Substitutions in a minibinder against a DUF503 domain-containing protein

The target was a DUF503 domain-containing protein: MTVGTCRVELHLAGNTSLKGKRRVVKGIKDRIRGRFNVSVAEVDRLDEWQRATLGIACISNNARLVDETLTKVVNLIEADADALILDYEIDLMTQ

The starting minibinder was: MLTRDEVARLVFKEIRKRAGEEIRIRKMRLLDFFEEDGNYVAEIELVYRAVGSNYEVIARVHGITTPDGEVYFEIIEEEERPAPQ

All structures and changes in binding described here were predicted by computer, and none was measured in an experiment.

The first variant, R9Q+K13G, came out behind the starting design in the prediction. In the binder's first helix, R9 had hydrogen-bonded to the backbone of target D80 and A83 and rested against L84, while K13 only grazed target E78. The variant could not be placed reliably on the target, so its contacts gave no explanation, and the starting sequence remained the working design.

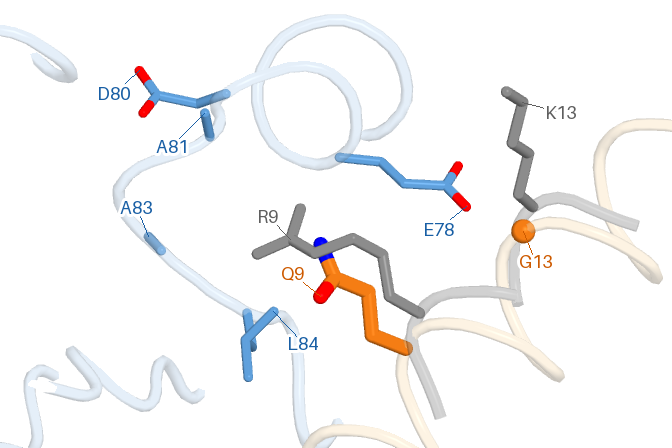
R9Q+K13G near target E78, D80, A83 and L84, with old side chains in gray, new ones in orange and target residues in blue. The close-ups each come from a single predicted structure, whose polar contacts are dashed; the text counts only contacts that most of the models share.

With R9K+F12N, predicted affinity was much higher. K9 kept the arginine's contacts and added a salt bridge to target E78 and a hydrogen bond to its backbone. F12 had lain against target I85 and L86, whereas N12 touched E78 and hydrogen-bonded to the I85 backbone. Exposed backbone groups seemed to suit these polar side chains, although the gain could not be divided between the substitutions. This variant became the working design.

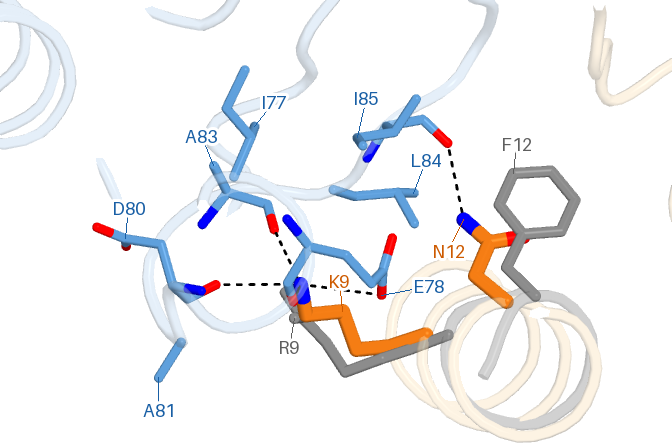
R9K+F12N with target E78, D80, A83, L84 and I85.

K9R+R49K fell far behind in the prediction. The restored arginine bonded to the backbone of target D80, A81 and A83 but lost the lysine's links to E78. Binder position 49 made no lasting contact with either side chain, which made position 9 the likelier cause.

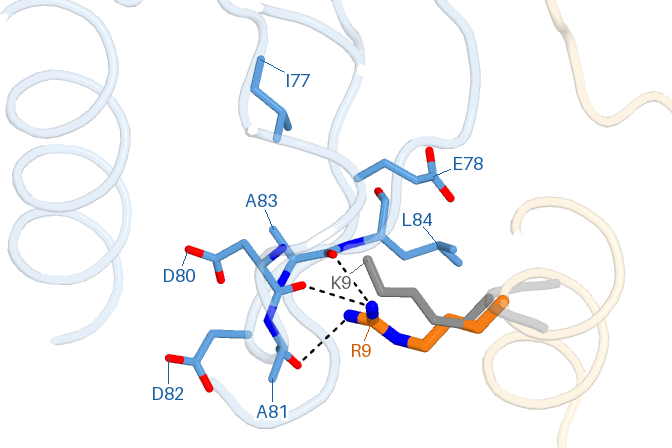
K9R with target E78, D80, A81, A83 and L84.

R26D+R29Y gave a much lower predicted affinity. Both positions lay in the binder's first strand, which paired with a target strand. D26 kept the backbone hydrogen bond to target I90, but the arginine's packing against I90 and L92 vanished, and its salt bridge with target D67 became a meeting of negative charges. Y29 traded a salt bridge with target D87 for a hydrogen bond to E89. Either substitution could have spoiled the match to this acidic surface.

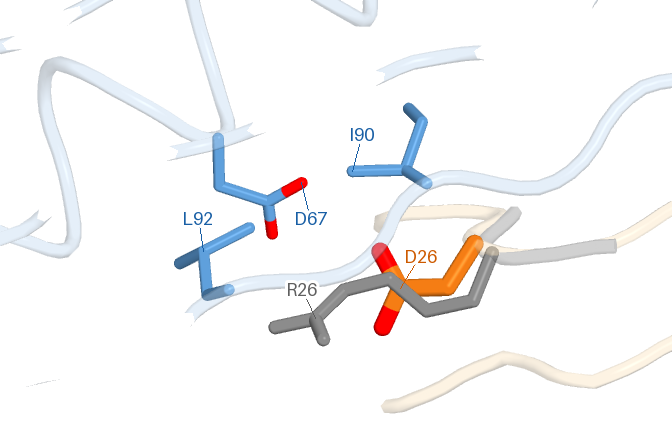
R26D with target D67, I90 and L92.

M28Q left the prediction about level and was not kept. Like methionine, glutamine lay against target Y88 and paired with its backbone, but it no longer touched I85. Elsewhere, binder N12 gained a hydrogen bond to target E78, while binder I25 lost its backbone bond to target Y88. A polar side chain was evidently tolerable at this strand position.

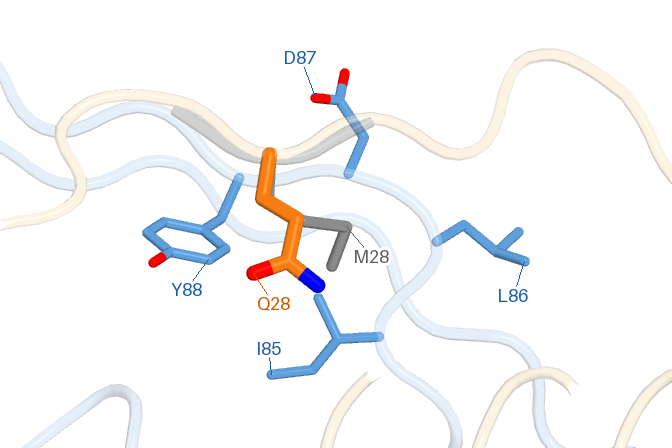
M28Q with target I85, L86, D87 and Y88.

Predicted affinity dropped sharply with M28I. No dependable arrangement of the complex emerged to compare with methionine's packing against target I85 and Y88. Since glutamine had been tolerated, shape may have mattered more than hydrophobicity: methionine and glutamine are slender near the backbone, where isoleucine branches.

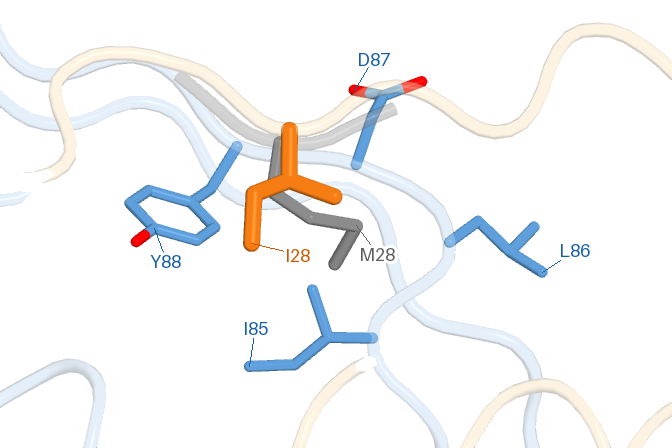
M28I beside target I85 through Y88.

A8W, in the first helix, came out far behind in the prediction. Tryptophan touched target L84, as alanine had, and added a hydrogen bond to the I85 backbone. However, binder D5 lost contact with target A13, and binder R16 lost its hydrogen bond to target N75. The large ring probably disturbed the seating of the helix, costing more than the new bond supplied.

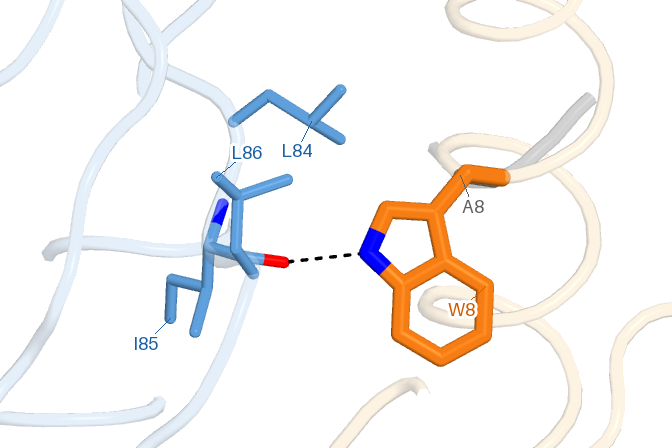
A8W with target L84, I85 and L86.

At the binder's C-terminus, Q85R made no appreciable difference to predicted affinity and was set aside. The glutamine had hydrogen-bonded to the backbone of target L92, while arginine found no regular partner, suggesting that this terminal bond contributed little.

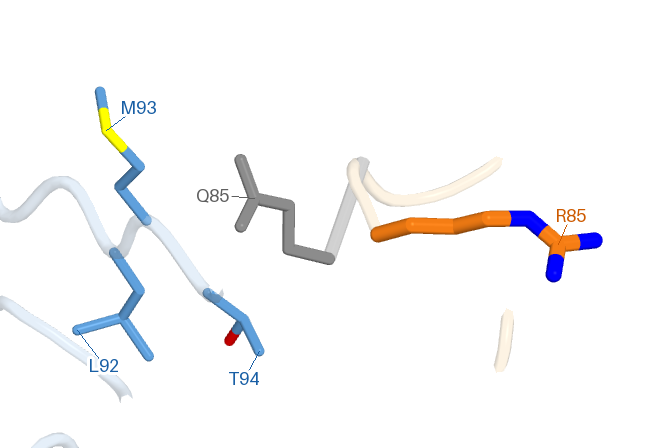
Q85R near target L92, M93 and T94.

For K9R+N12K, predicted affinity was far lower. R9 retained target A83 and L84 but lost the bonds to E78 and D80. K12 kept the hydrogen bond to the target I85 backbone and formed its own salt bridge with E78, while binder R16 lost its bonds to target N75 and Y88. Reaching E78 from another helical turn apparently did not replace the network around K9.

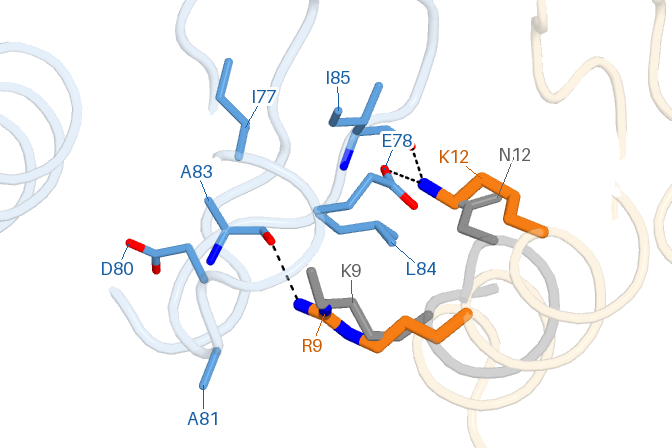
K9R+N12K with target E78, D80, A83, L84 and I85.

D37N finished about even with the working design in the prediction and was not adopted. Neither residue at this binder loop position engaged the target consistently, so removing the charge had little to act on.

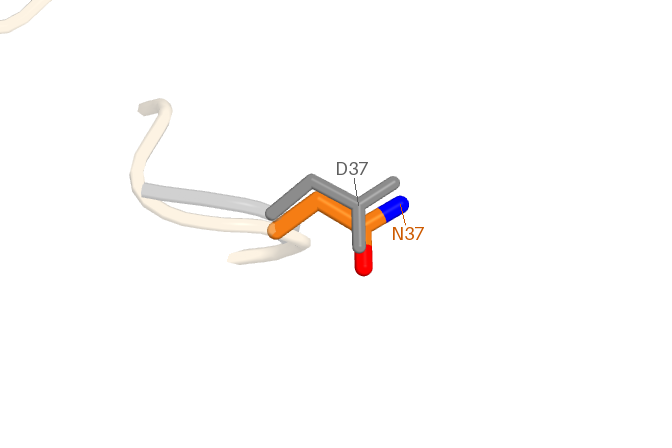
D37N, with no target residue near enough to draw.

K9W lowered predicted affinity greatly. Tryptophan retained only the packing against target L84, losing the salt bridge and the bonds to the target backbone. The binder shifted, with its D5 leaving target A13 and L84 for R51 and L86, and its R16 forming a salt bridge with target E78. A bulky neutral ring seemed unable to stand in for lysine's charged tip.

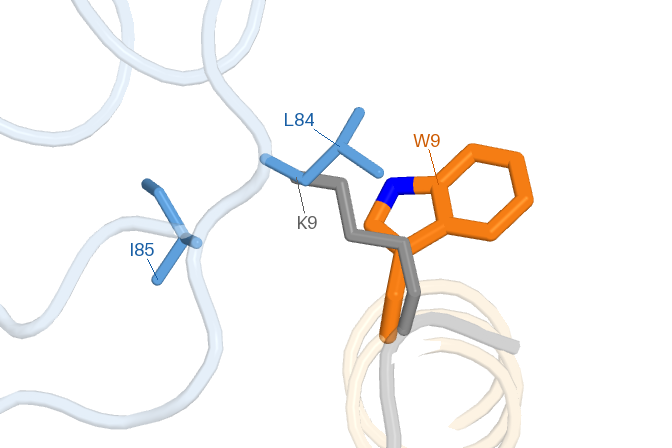
K9W with target L84 and I85, the old binder laid onto the new pose.

V7A came out ahead in the prediction and joined R9K+F12N in the working design. Neither valine nor alanine at this helix position made persistent contact with the target. Nearby, binder K9 exchanged packing against target L84 for A81, and binder K13 settled against target E78. The smaller side chain may have let the helix adjust, but the contacts did not establish how.

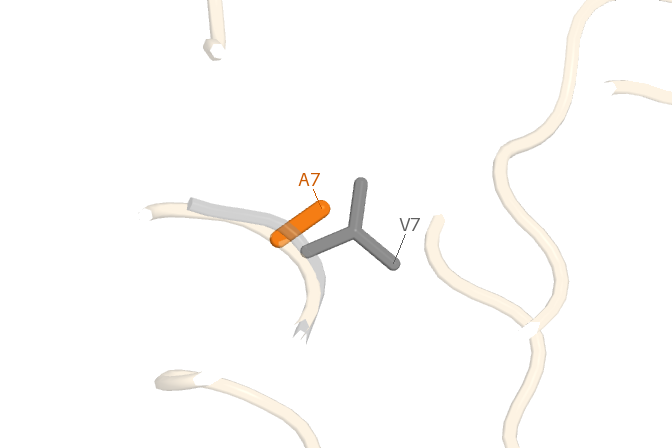
V7A, with no target residue within drawing range.

R49K alone left predicted affinity essentially unchanged and was not retained. Neither side chain at this position in the binder's second strand held on to the target. This supported the inference that K9R had caused the earlier loss with K9R+R49K.

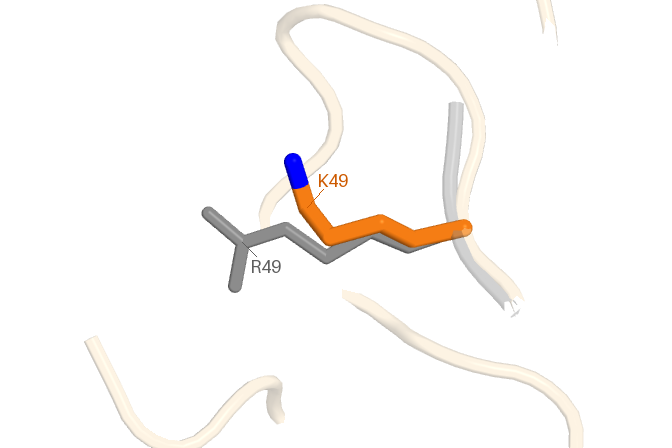
R49K, with no target residue close enough to show.

R29K+T65V was also level in the prediction, and the working design stood. K29 still lay against target D87 but lacked the arginine's salt bridge, while binder position 65, in the third strand, had no stable target contact before or after. That salt bridge appeared dispensable.

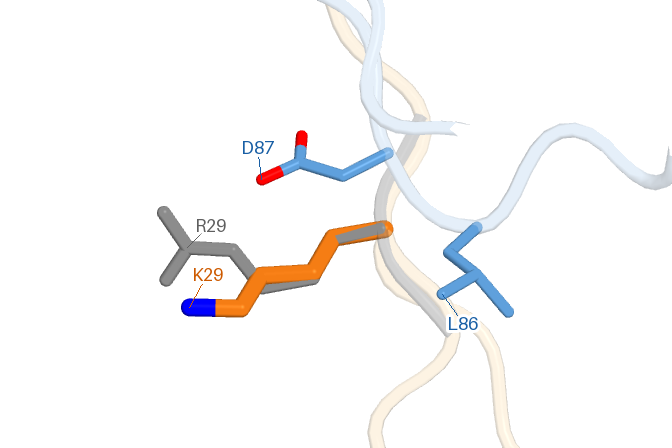
R29K with target L86 and D87.

With R16M+R29K, predicted affinity hardly moved, and neither substitution was kept. In the helix, R16 had touched target V74 and E78 and hydrogen-bonded to N75 and Y88; M16 simply rested against N75 and E78. K29 again lacked the salt bridge to target D87. Methionine's packing may have offset the missing polar bonds.

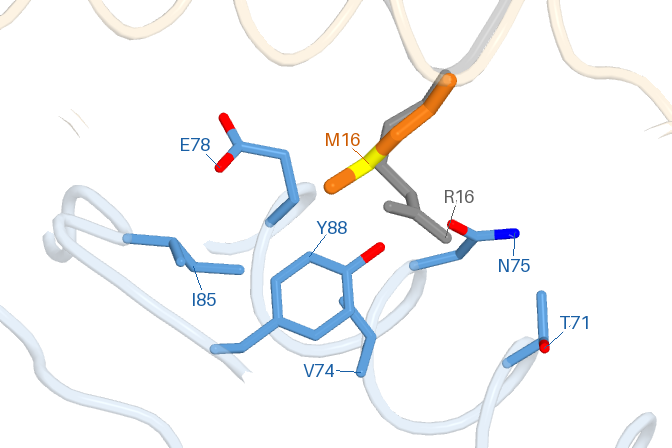
R16M with target V74, N75, E78 and Y88.

R16M by itself likewise came out neither ahead nor behind in the prediction and was not carried forward. Methionine made the same contacts with target N75 and E78, and binder K9 again regained target L84. The arginine's hydrogen bonds therefore seemed replaceable, at least by another long, flexible side chain.

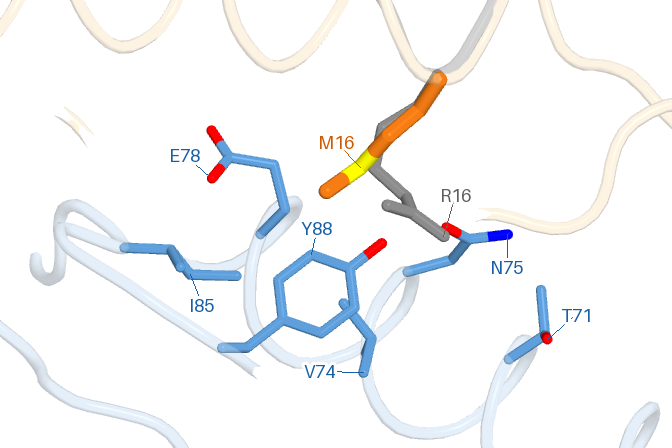
R16M among target T71, V74, N75, E78 and Y88.

K9E put the design far behind in the prediction. Lysine's salt bridge and its bonds to the target backbone disappeared, leaving glutamate only brushing target E78 and L84. A carboxylate cannot donate hydrogen bonds to backbone carbonyls and would repel E78, which plausibly explained the loss.

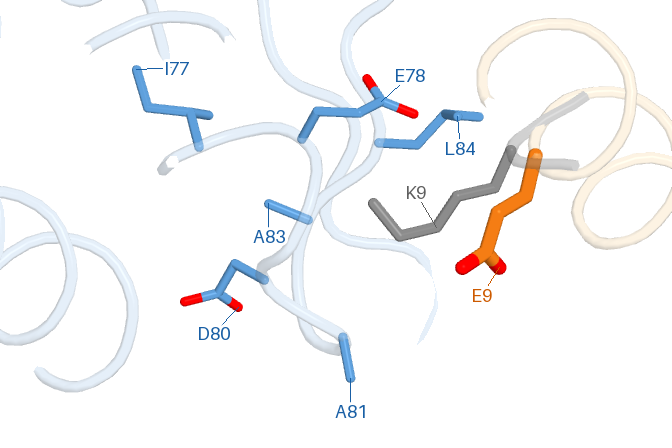
K9E with target E78, D80, A83 and L84.

R29K+E36D had about the same predicted affinity as the working design and did not replace it. K29 once more touched target D87 without a salt bridge. Binder position 36, farther along the first strand, kept its negative charge and still had no sustained contact with the target.

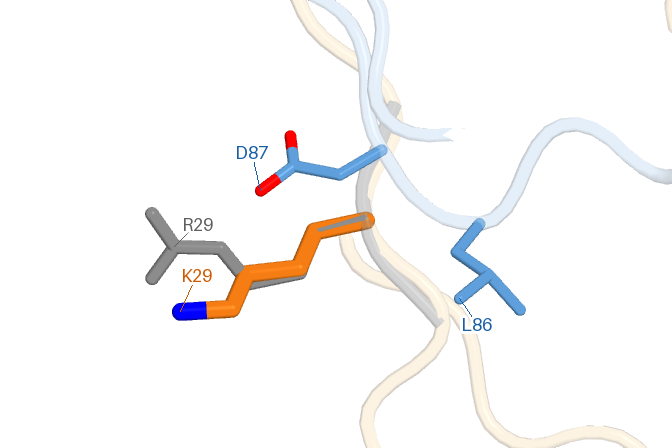
R29K beside target L86 and D87.

M28Q, now tested with V7A present, again made little difference to the prediction and was not kept. Q28 preserved the packing and backbone pairing with target Y88 but gave up I85. Binder R16 lost contact with target V74, and binder I25 lost its backbone bond to target Y88. As before, the interface seemed able to absorb these losses.

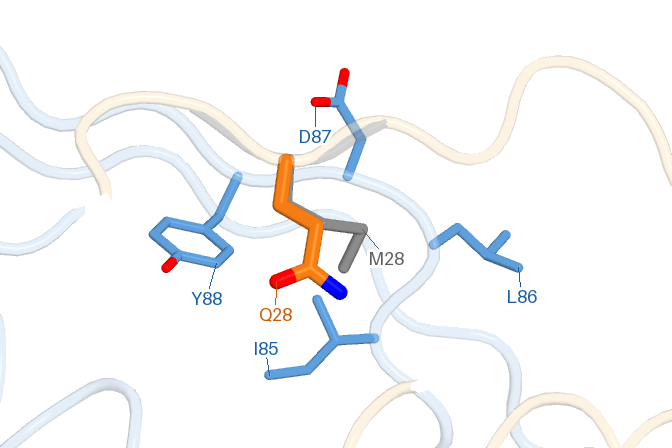
M28Q beside target I85 through Y88.

The best design overall carried V7A+R9K+F12N and came out far ahead of the start in the prediction, with a confidently modelled interface. Its sequence was: MLTRDEAAKLVNKEIRKRAGEEIRIRKMRLLDFFEEDGNYVAEIELVYRAVGSNYEVIARVHGITTPDGEVYFEIIEEEERPAPQ

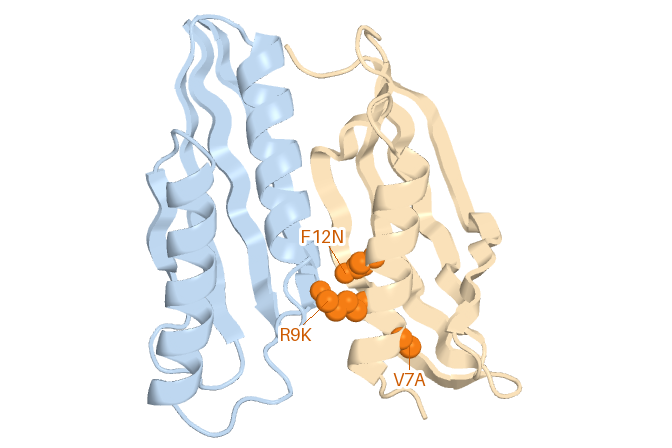
The whole final complex, with the target in pale blue, the binder in pale orange and the side chains changed by V7A+R9K+F12N as orange spheres.

The predictions favored a binder that met this target with a helix and a strand. On the helix, the clearest preference was for lysine at position 9, whose compact positive tip reached target E78 and the backbone of E78, D80 and A83. Tryptophan and glutamate there were strongly disfavored, as were both variants that restored arginine. The favored helix also had asparagine at 12 bonding to the target I85 backbone, alanine at 8 against target L84, and alanine at 7, which apparently acted indirectly. Position 16 accepted either arginine or methionine.

On the strand, the favored designs paired the backbone of binder positions 26, 28 and 30 with target I90, Y88 and L86. They kept arginine at 26 near target D67, while methionine or glutamine served at 28 and arginine or lysine at 29. The predictions argued against a bulky ring at 8, against isoleucine at 28 and, less certainly because it was never tested alone, against a negative charge at 26.